# Minibinder substitutions against an HPr family phosphocarrier protein

The target is an HPr family phosphocarrier protein from a Lachnospiraceae bacterium.

Target sequence: MVQKKVTIKNPTGMNLRPAENLCKVALRYQAHSNFEFNGGTFNLKSILSVLGSSARCGDEITVTCSGPEEQEALDAIIKAIEAGLGE

Starting binder: DIEDDAKILMSKAEEFEEAMDELDDGNPDALDKLAKIAEAFEKLADEIEDSGDDDDDDDEAREELLELADSLYRFAMDVIEMYKKKR

Here is the predicted structure of the unmutated complex.
């Protein structure tokens, strides 16, 4: 299990398009991938979960990945978030 | 009726999430389930668009529901394509 904190940088936060982009990254890896925000835990492979988080630009989240590709998944997810999720 | 369409969409979205869990677990039948669910999202988006005769206030909610249905369709198709390439 690996984890890292990251700040959401894209202007619209976890809106529909950024959420799709993030989910697609997580789906590439054999790892259970979640993020924690505001006391909740949200599954990064679930588009409905990511949308329901309501995380916004400037919010800090903790990404946690566990599984055979946990480090690769974490690195890719963090990179995608830092790049702005297609915004 | 927009409320009925929303209930149907959420029911299909739950089926989609279940199929996604099966896919993550390596169940090969999940891709066929996703294809059928994607077709259901497409048909539901068409139904929502065709029912756009309502009053002003419902138009904004209807457009948001339509965008969600279209996005779930596109996301499902992208996932199916992604897993076909993993072979």

Every structure and binding outcome here is computed, and none has been measured.

## 1. E17W and K86E

The binder with E17W and K86E is predicted to underperform the starting design by a wide margin. Binder E17, on helix 1, originally hydrogen-bonds to target S46 and packs against S46 and L48. Binder K86, on helix 3, hydrogen-bonds to the backbone of target L27. The variant has no reliable pose to inspect. Tryptophan may be too bulky, and glutamate cannot donate lysine's hydrogen bond, so either could be responsible. The start remains the working design.

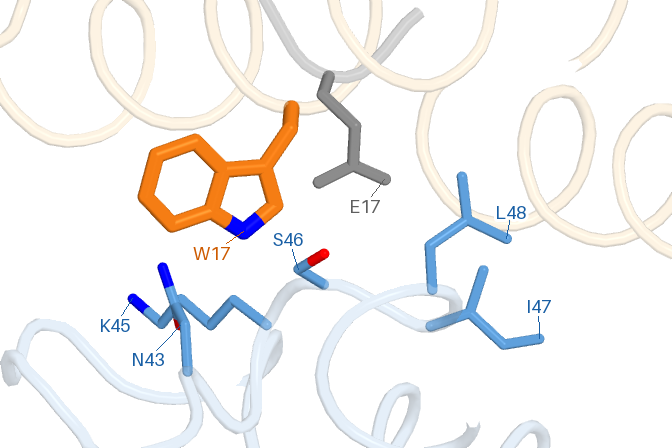
E17W beside target S46, I47 and L48, with the old side chain gray, the new one orange and target residues blue. The close-ups each come from a single predicted structure, whose polar contacts are dashed; the text counts only contacts that most of the models share.

## 2. E67R and M82Y

The E67R/M82Y variant is a drop, with far weaker predicted binding. Both positions are on helix 3, where E67 lies against target L16 and M82 against target K24 and L27. No convincing complex emerges. A rigid tyrosine ring may fit poorly where methionine could bend, while E67R reverses a charge on the helix that faces the target's positive R17 and K24.

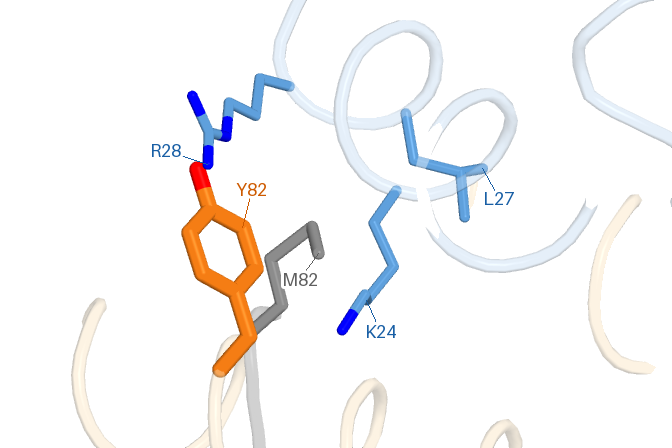
M82Y with target K24, L27 and R28.

## 3. E67K and D78A

E67K and D78A, placed in the working design, shift predicted binding unfavorably. Binder D78, on helix 3, forms a salt bridge with target K24, which alanine cannot do. E67K again puts a positive charge at the position touching target L16. The pose is too uncertain to interpret, but both substitutions plausibly weaken attraction to the target's basic residues. Neither is kept.

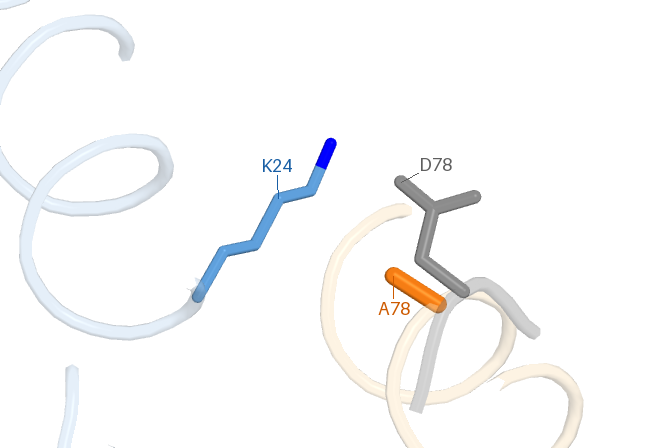
D78A next to target K24.

## 4. E17D

Against the target, E17D makes for an essentially unchanged binder in the prediction. Aspartate retains the hydrogen bond to target S46 and the packing on S46 and L48, and adds hydrogen bonds to the target backbone at I47 and L48. Backbone NH groups at the start of a helix are natural partners for a short carboxylate. The extra bonds bring no clear gain, though, so the working design keeps E17.

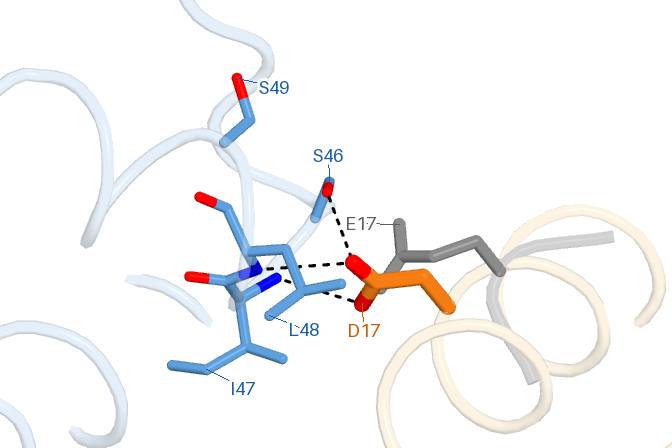
E17D alongside target S46, I47, L48 and S49.

## 5. E67D

Binding-wise, the E67D variant is predicted to be about the same. The shorter acid only grazes target L16, and binder D24 stops packing against target K45. Neither contact seems essential here. Unlike the earlier substitutions at 67, this one preserves the negative charge, although those were paired with other changes. It is not adopted.

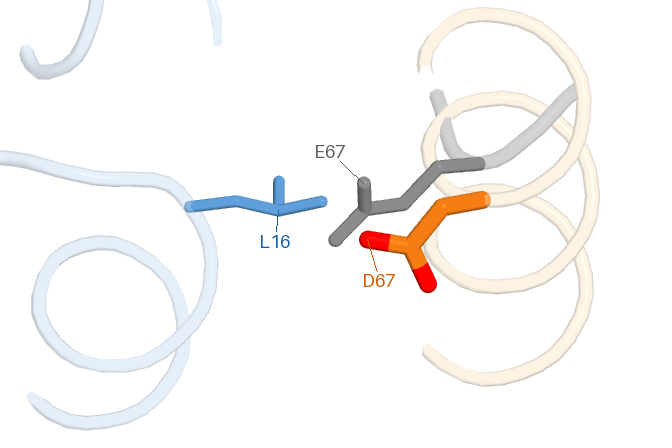
E67D near target L16.

## 6. L68F and F75E

The binder with L68F and F75E is expected to fall far short of the working design. On helix 3, L68 only brushes target L16 and L51, whereas F75 nestles among target C23, K24, L27 and I47. The variant cannot be placed with confidence. Swapping that ring for a charge in a largely hydrophobic site is the likelier problem, but added bulk at 68 could contribute. Both are discarded.

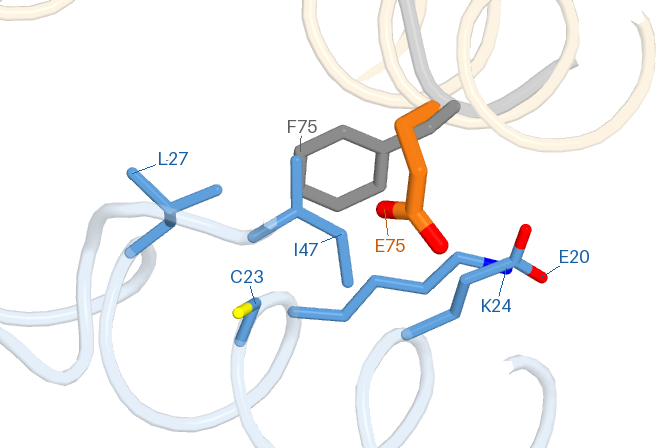
F75E laid onto the earlier design's pose, with target E20, C23, K24, L27 and I47.

## 7. E17D and Y83F

The E17D/Y83F variant is a keeper, predicted to bind better. Binder D17 holds on to target S46 and L48 and adds a hydrogen bond to the backbone of target I47. At 83, on helix 3, both rings only skim target L27. Since E17D alone was neutral, the gain probably comes from Y83F or from the pairing. Removing a hydroxyl may suit the neighboring leucine, though the contacts do not show why. Both substitutions enter the working design.

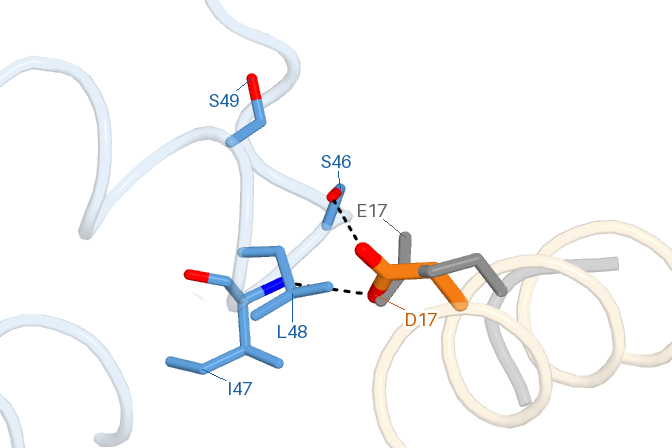
E17D with target residues S46 through S49.

## 8. D17S and D78S

D17S and D78S together shift predicted binding sharply for the worse. Binder D17 was bonded to target S46 and the I47 backbone, and binder D78 to target K24. The variant yields no trustworthy pose. Serine can hydrogen-bond, but it is shorter and uncharged, so it probably cannot replace these carboxylates. Which loss matters more is unresolved, and both aspartates stay.

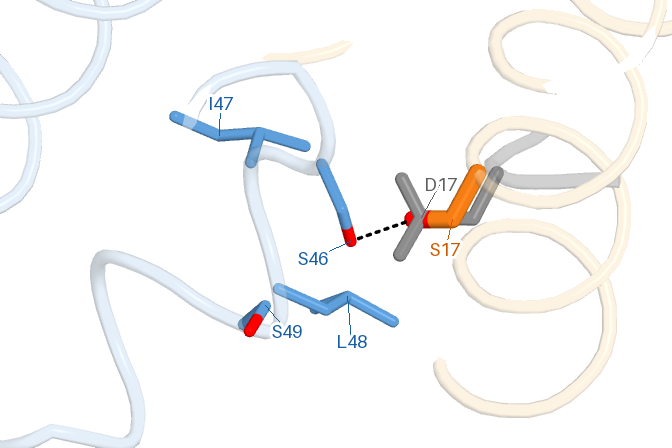
D17S facing target S46, I47, L48 and S49.

## 9. E67D and R74G

E67D with R74G makes for a binder of about equal predicted strength. Position 67 gives up its faint contact with target L16. Binder R74, on helix 3, sits close to the like-charged target R17, and glycine removes that encounter. Any relief may be offset by glycine's poor helix propensity, or the repulsion may simply be mild. The working design is unchanged.

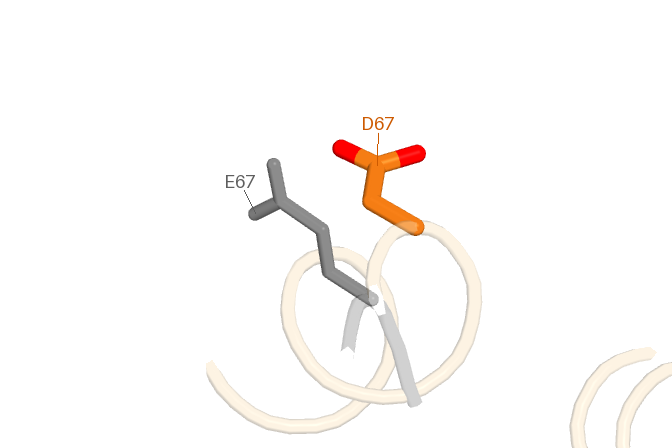
E67D, with no target residue close enough to be drawn.

## 10. A13L and P28L

Binding-wise, the A13L/P28L variant is predicted to improve. Position 13, on helix 1, packs against target L48 before and after, but leucine offers more hydrophobic surface. Binder position 28, on helix 2, makes no lasting target contact either way, so any effect there presumably runs through the fold. The gain comes despite binder M20 losing contact with target L27. Credit cannot be divided, and both substitutions carry forward.

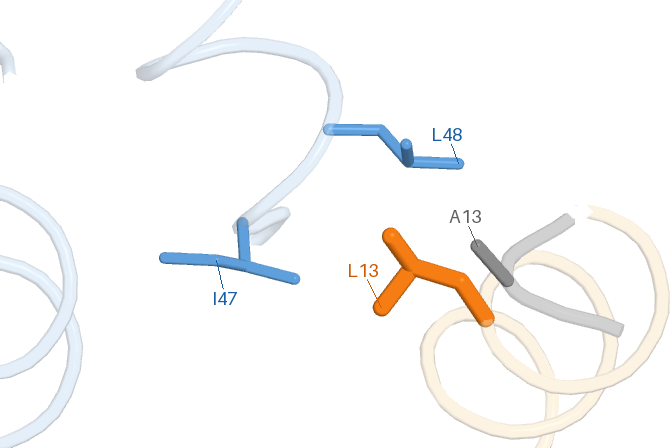
A13L beside target I47 and L48.

## 11. F83I

The binder with F83I is predicted to underperform the working design. By now, binder F83 packs properly against target L27, and isoleucine loses that contact. Binder D24 also stops packing on target K45, but that happened without cost in candidate 5. The likelier explanation is reach: isoleucine is hydrophobic but shorter than phenylalanine. F83 stays.

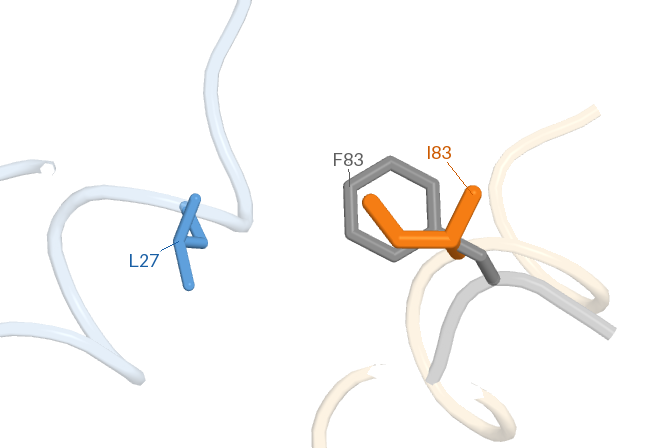
F83I next to target L27.

## 12. L68Q

The L68Q variant earns its place with stronger predicted binding. In this background leucine packs against target L16, and so does glutamine, so the contacts do not explain the gain. Glutamine may suit a partly exposed position, with its methylenes against the target and its amide toward water. Q68 joins the working design.

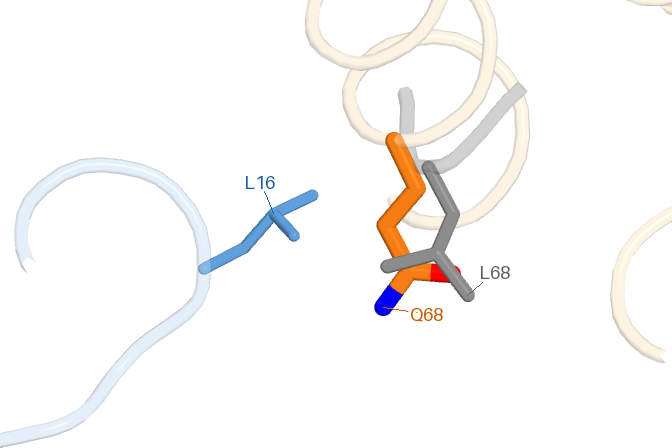
L68Q against target L16.

## 13. F16V and D32P

F16V and D32P, placed in the working design, shift predicted binding favorably. Binder F16, on helix 1, has by this stage lost its original contact with target I47, which valine touches lightly. Position 32, on helix 2, has no steady target contact as either residue. Elsewhere, binder M20 trades target C23 for L27, and binder V79 also comes to rest on L27. This suggests the helices settle differently against the target, though neither substitution is isolated. Both are kept.

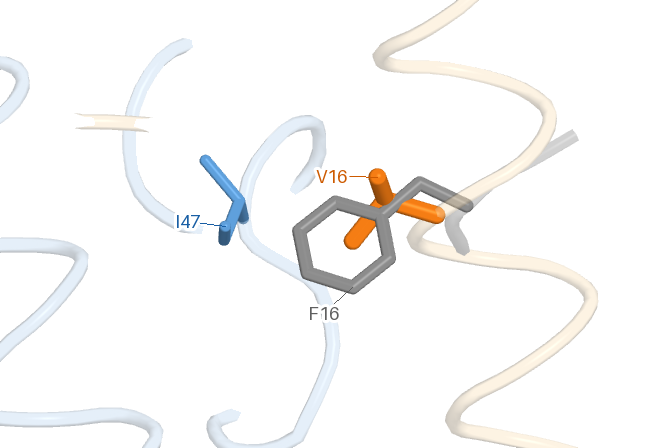
F16V near target I47.

## 14. E14Q and E64D

E14Q with E64D makes for much the same binder in the prediction. On helix 1, glutamine at 14 packs against target L48 just as glutamate did, suggesting that this contact needs no charge. Position 64, on helix 3, stays clear of the target. Neither substitution is adopted.

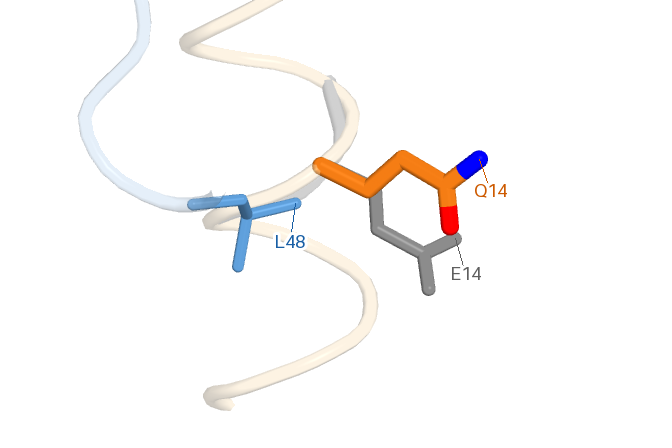
E14Q beside target L48.

## 15. D17H and M20F

Binding-wise, the D17H/M20F variant is predicted to be badly impaired. Histidine at 17 still touches target S46 but loses the hydrogen bonds to S46 and the I47 and L48 backbone, along with packing on L48. Phenylalanine at 20, also on helix 1, keeps target L27 but exchanges I47 for C23. Binder L13 loses target I47, and binder E14 loses target L48. The bulkier pair appears to pry helix 1 away from this patch, and both are dropped.

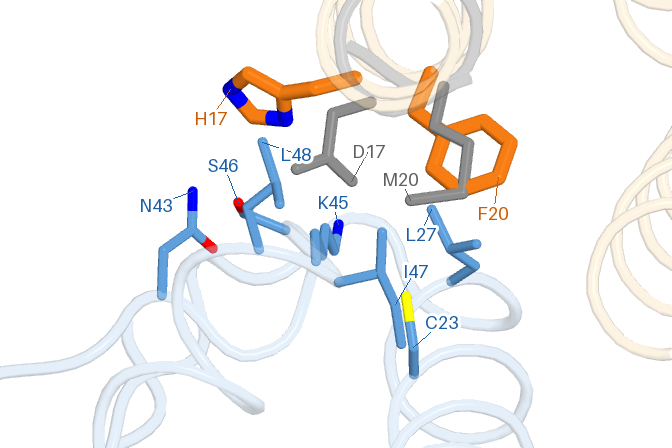
D17H and M20F with target C23, L27, S46, I47 and L48.

## 16. M82I

The binder with M82I is predicted to match the working design. Methionine spans target K24, L27 and R28, while isoleucine keeps K24 and R28 but misses L27. Binder F75 also loses target I47. Packing on the aliphatic stems of the basic residues may be enough at this position, but with no gain, M82 stays.

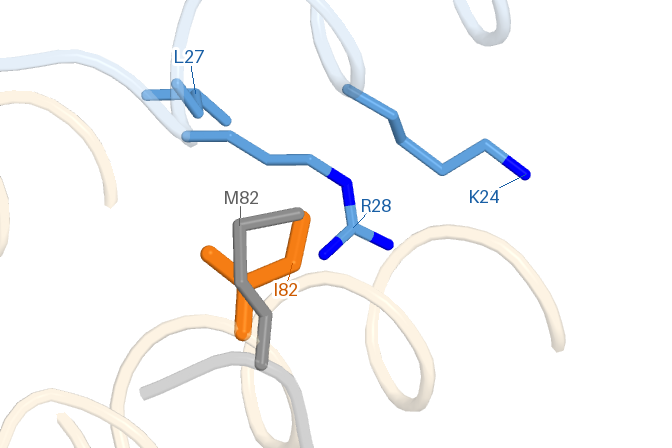
M82I among target K24, L27 and R28.

## 17. M77L and K86Q

The M77L/K86Q variant brings no predicted gain or loss. Position 77, on helix 3, has no stable target contact before or after. Glutamine at 86 gives up the hydrogen bond to the target's L27 backbone and just brushes target R28. That bond therefore looks dispensable, which casts more suspicion on E17W in candidate 1, although K86E also reversed a charge. Neither substitution is kept.

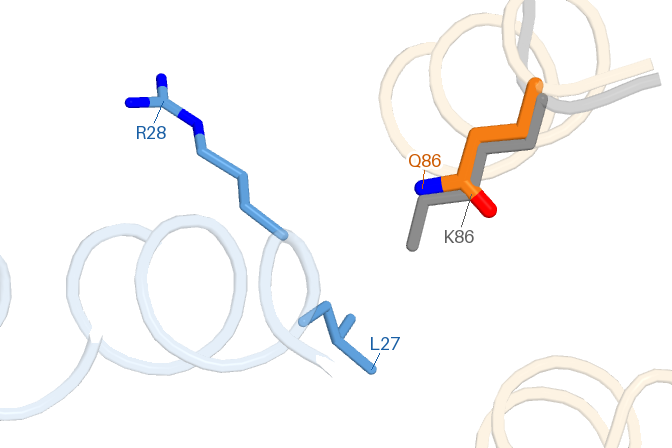
K86Q near target L27 and R28.

## The resulting design and what the target favors

The best design is candidate 13, carrying A13L, F16V, E17D, P28L, D32P, L68Q and Y83F. It is predicted to bind far better than the start, with a confidently modelled interface.

Final binder: DIEDDAKILMSKLEEVDEAMDELDDGNLDALPKLAKIAEAFEKLADEIEDSGDDDDDDDEAREELLEQADSLYRFAMDVIEMFKKKR

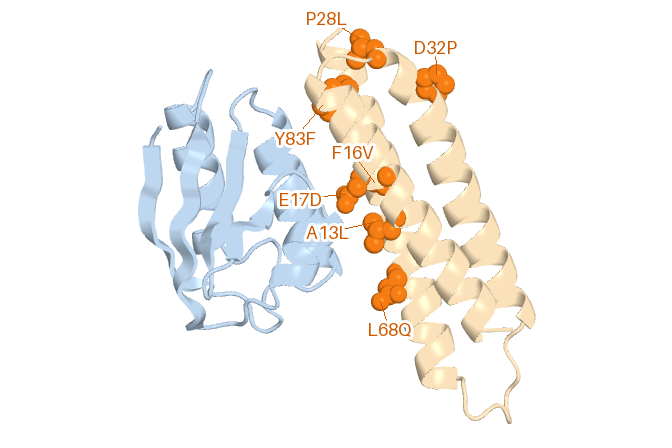
The final complex, with the target pale blue, the binder pale orange and side chains that differ from the start as orange spheres.

The predictions favor a hydrophobic center presented by binder helices 1 and 3. Binder L13 and M20 cover target I47, with L13 also reaching L48, and binder F75 fits among target E20, C23, K24 and I47. Binder M20, V79, M82 and F83 surround target L27. Position 83 does better with phenylalanine than isoleucine, whereas 82 accepts isoleucine. Beside target L16, position 68 prefers glutamine to leucine.

Around that center, the favored designs keep their acids. Binder position 17 suits a carboxylate, with D17 bonding to target S46 and the I47 and L48 backbone. Binder D78 pairs with target K24, and binder D24, never itself varied, with target K45. The charges at binder positions 14, 74 and 86 appear less important.

The predictions disfavor variants that remove the acids at binder positions 17 or 78, put bulky rings at 17, 20 or 82, make 67 positive, or place a charge at 75. Those changes were all tested in pairs, so each is a warning rather than an individually established cause.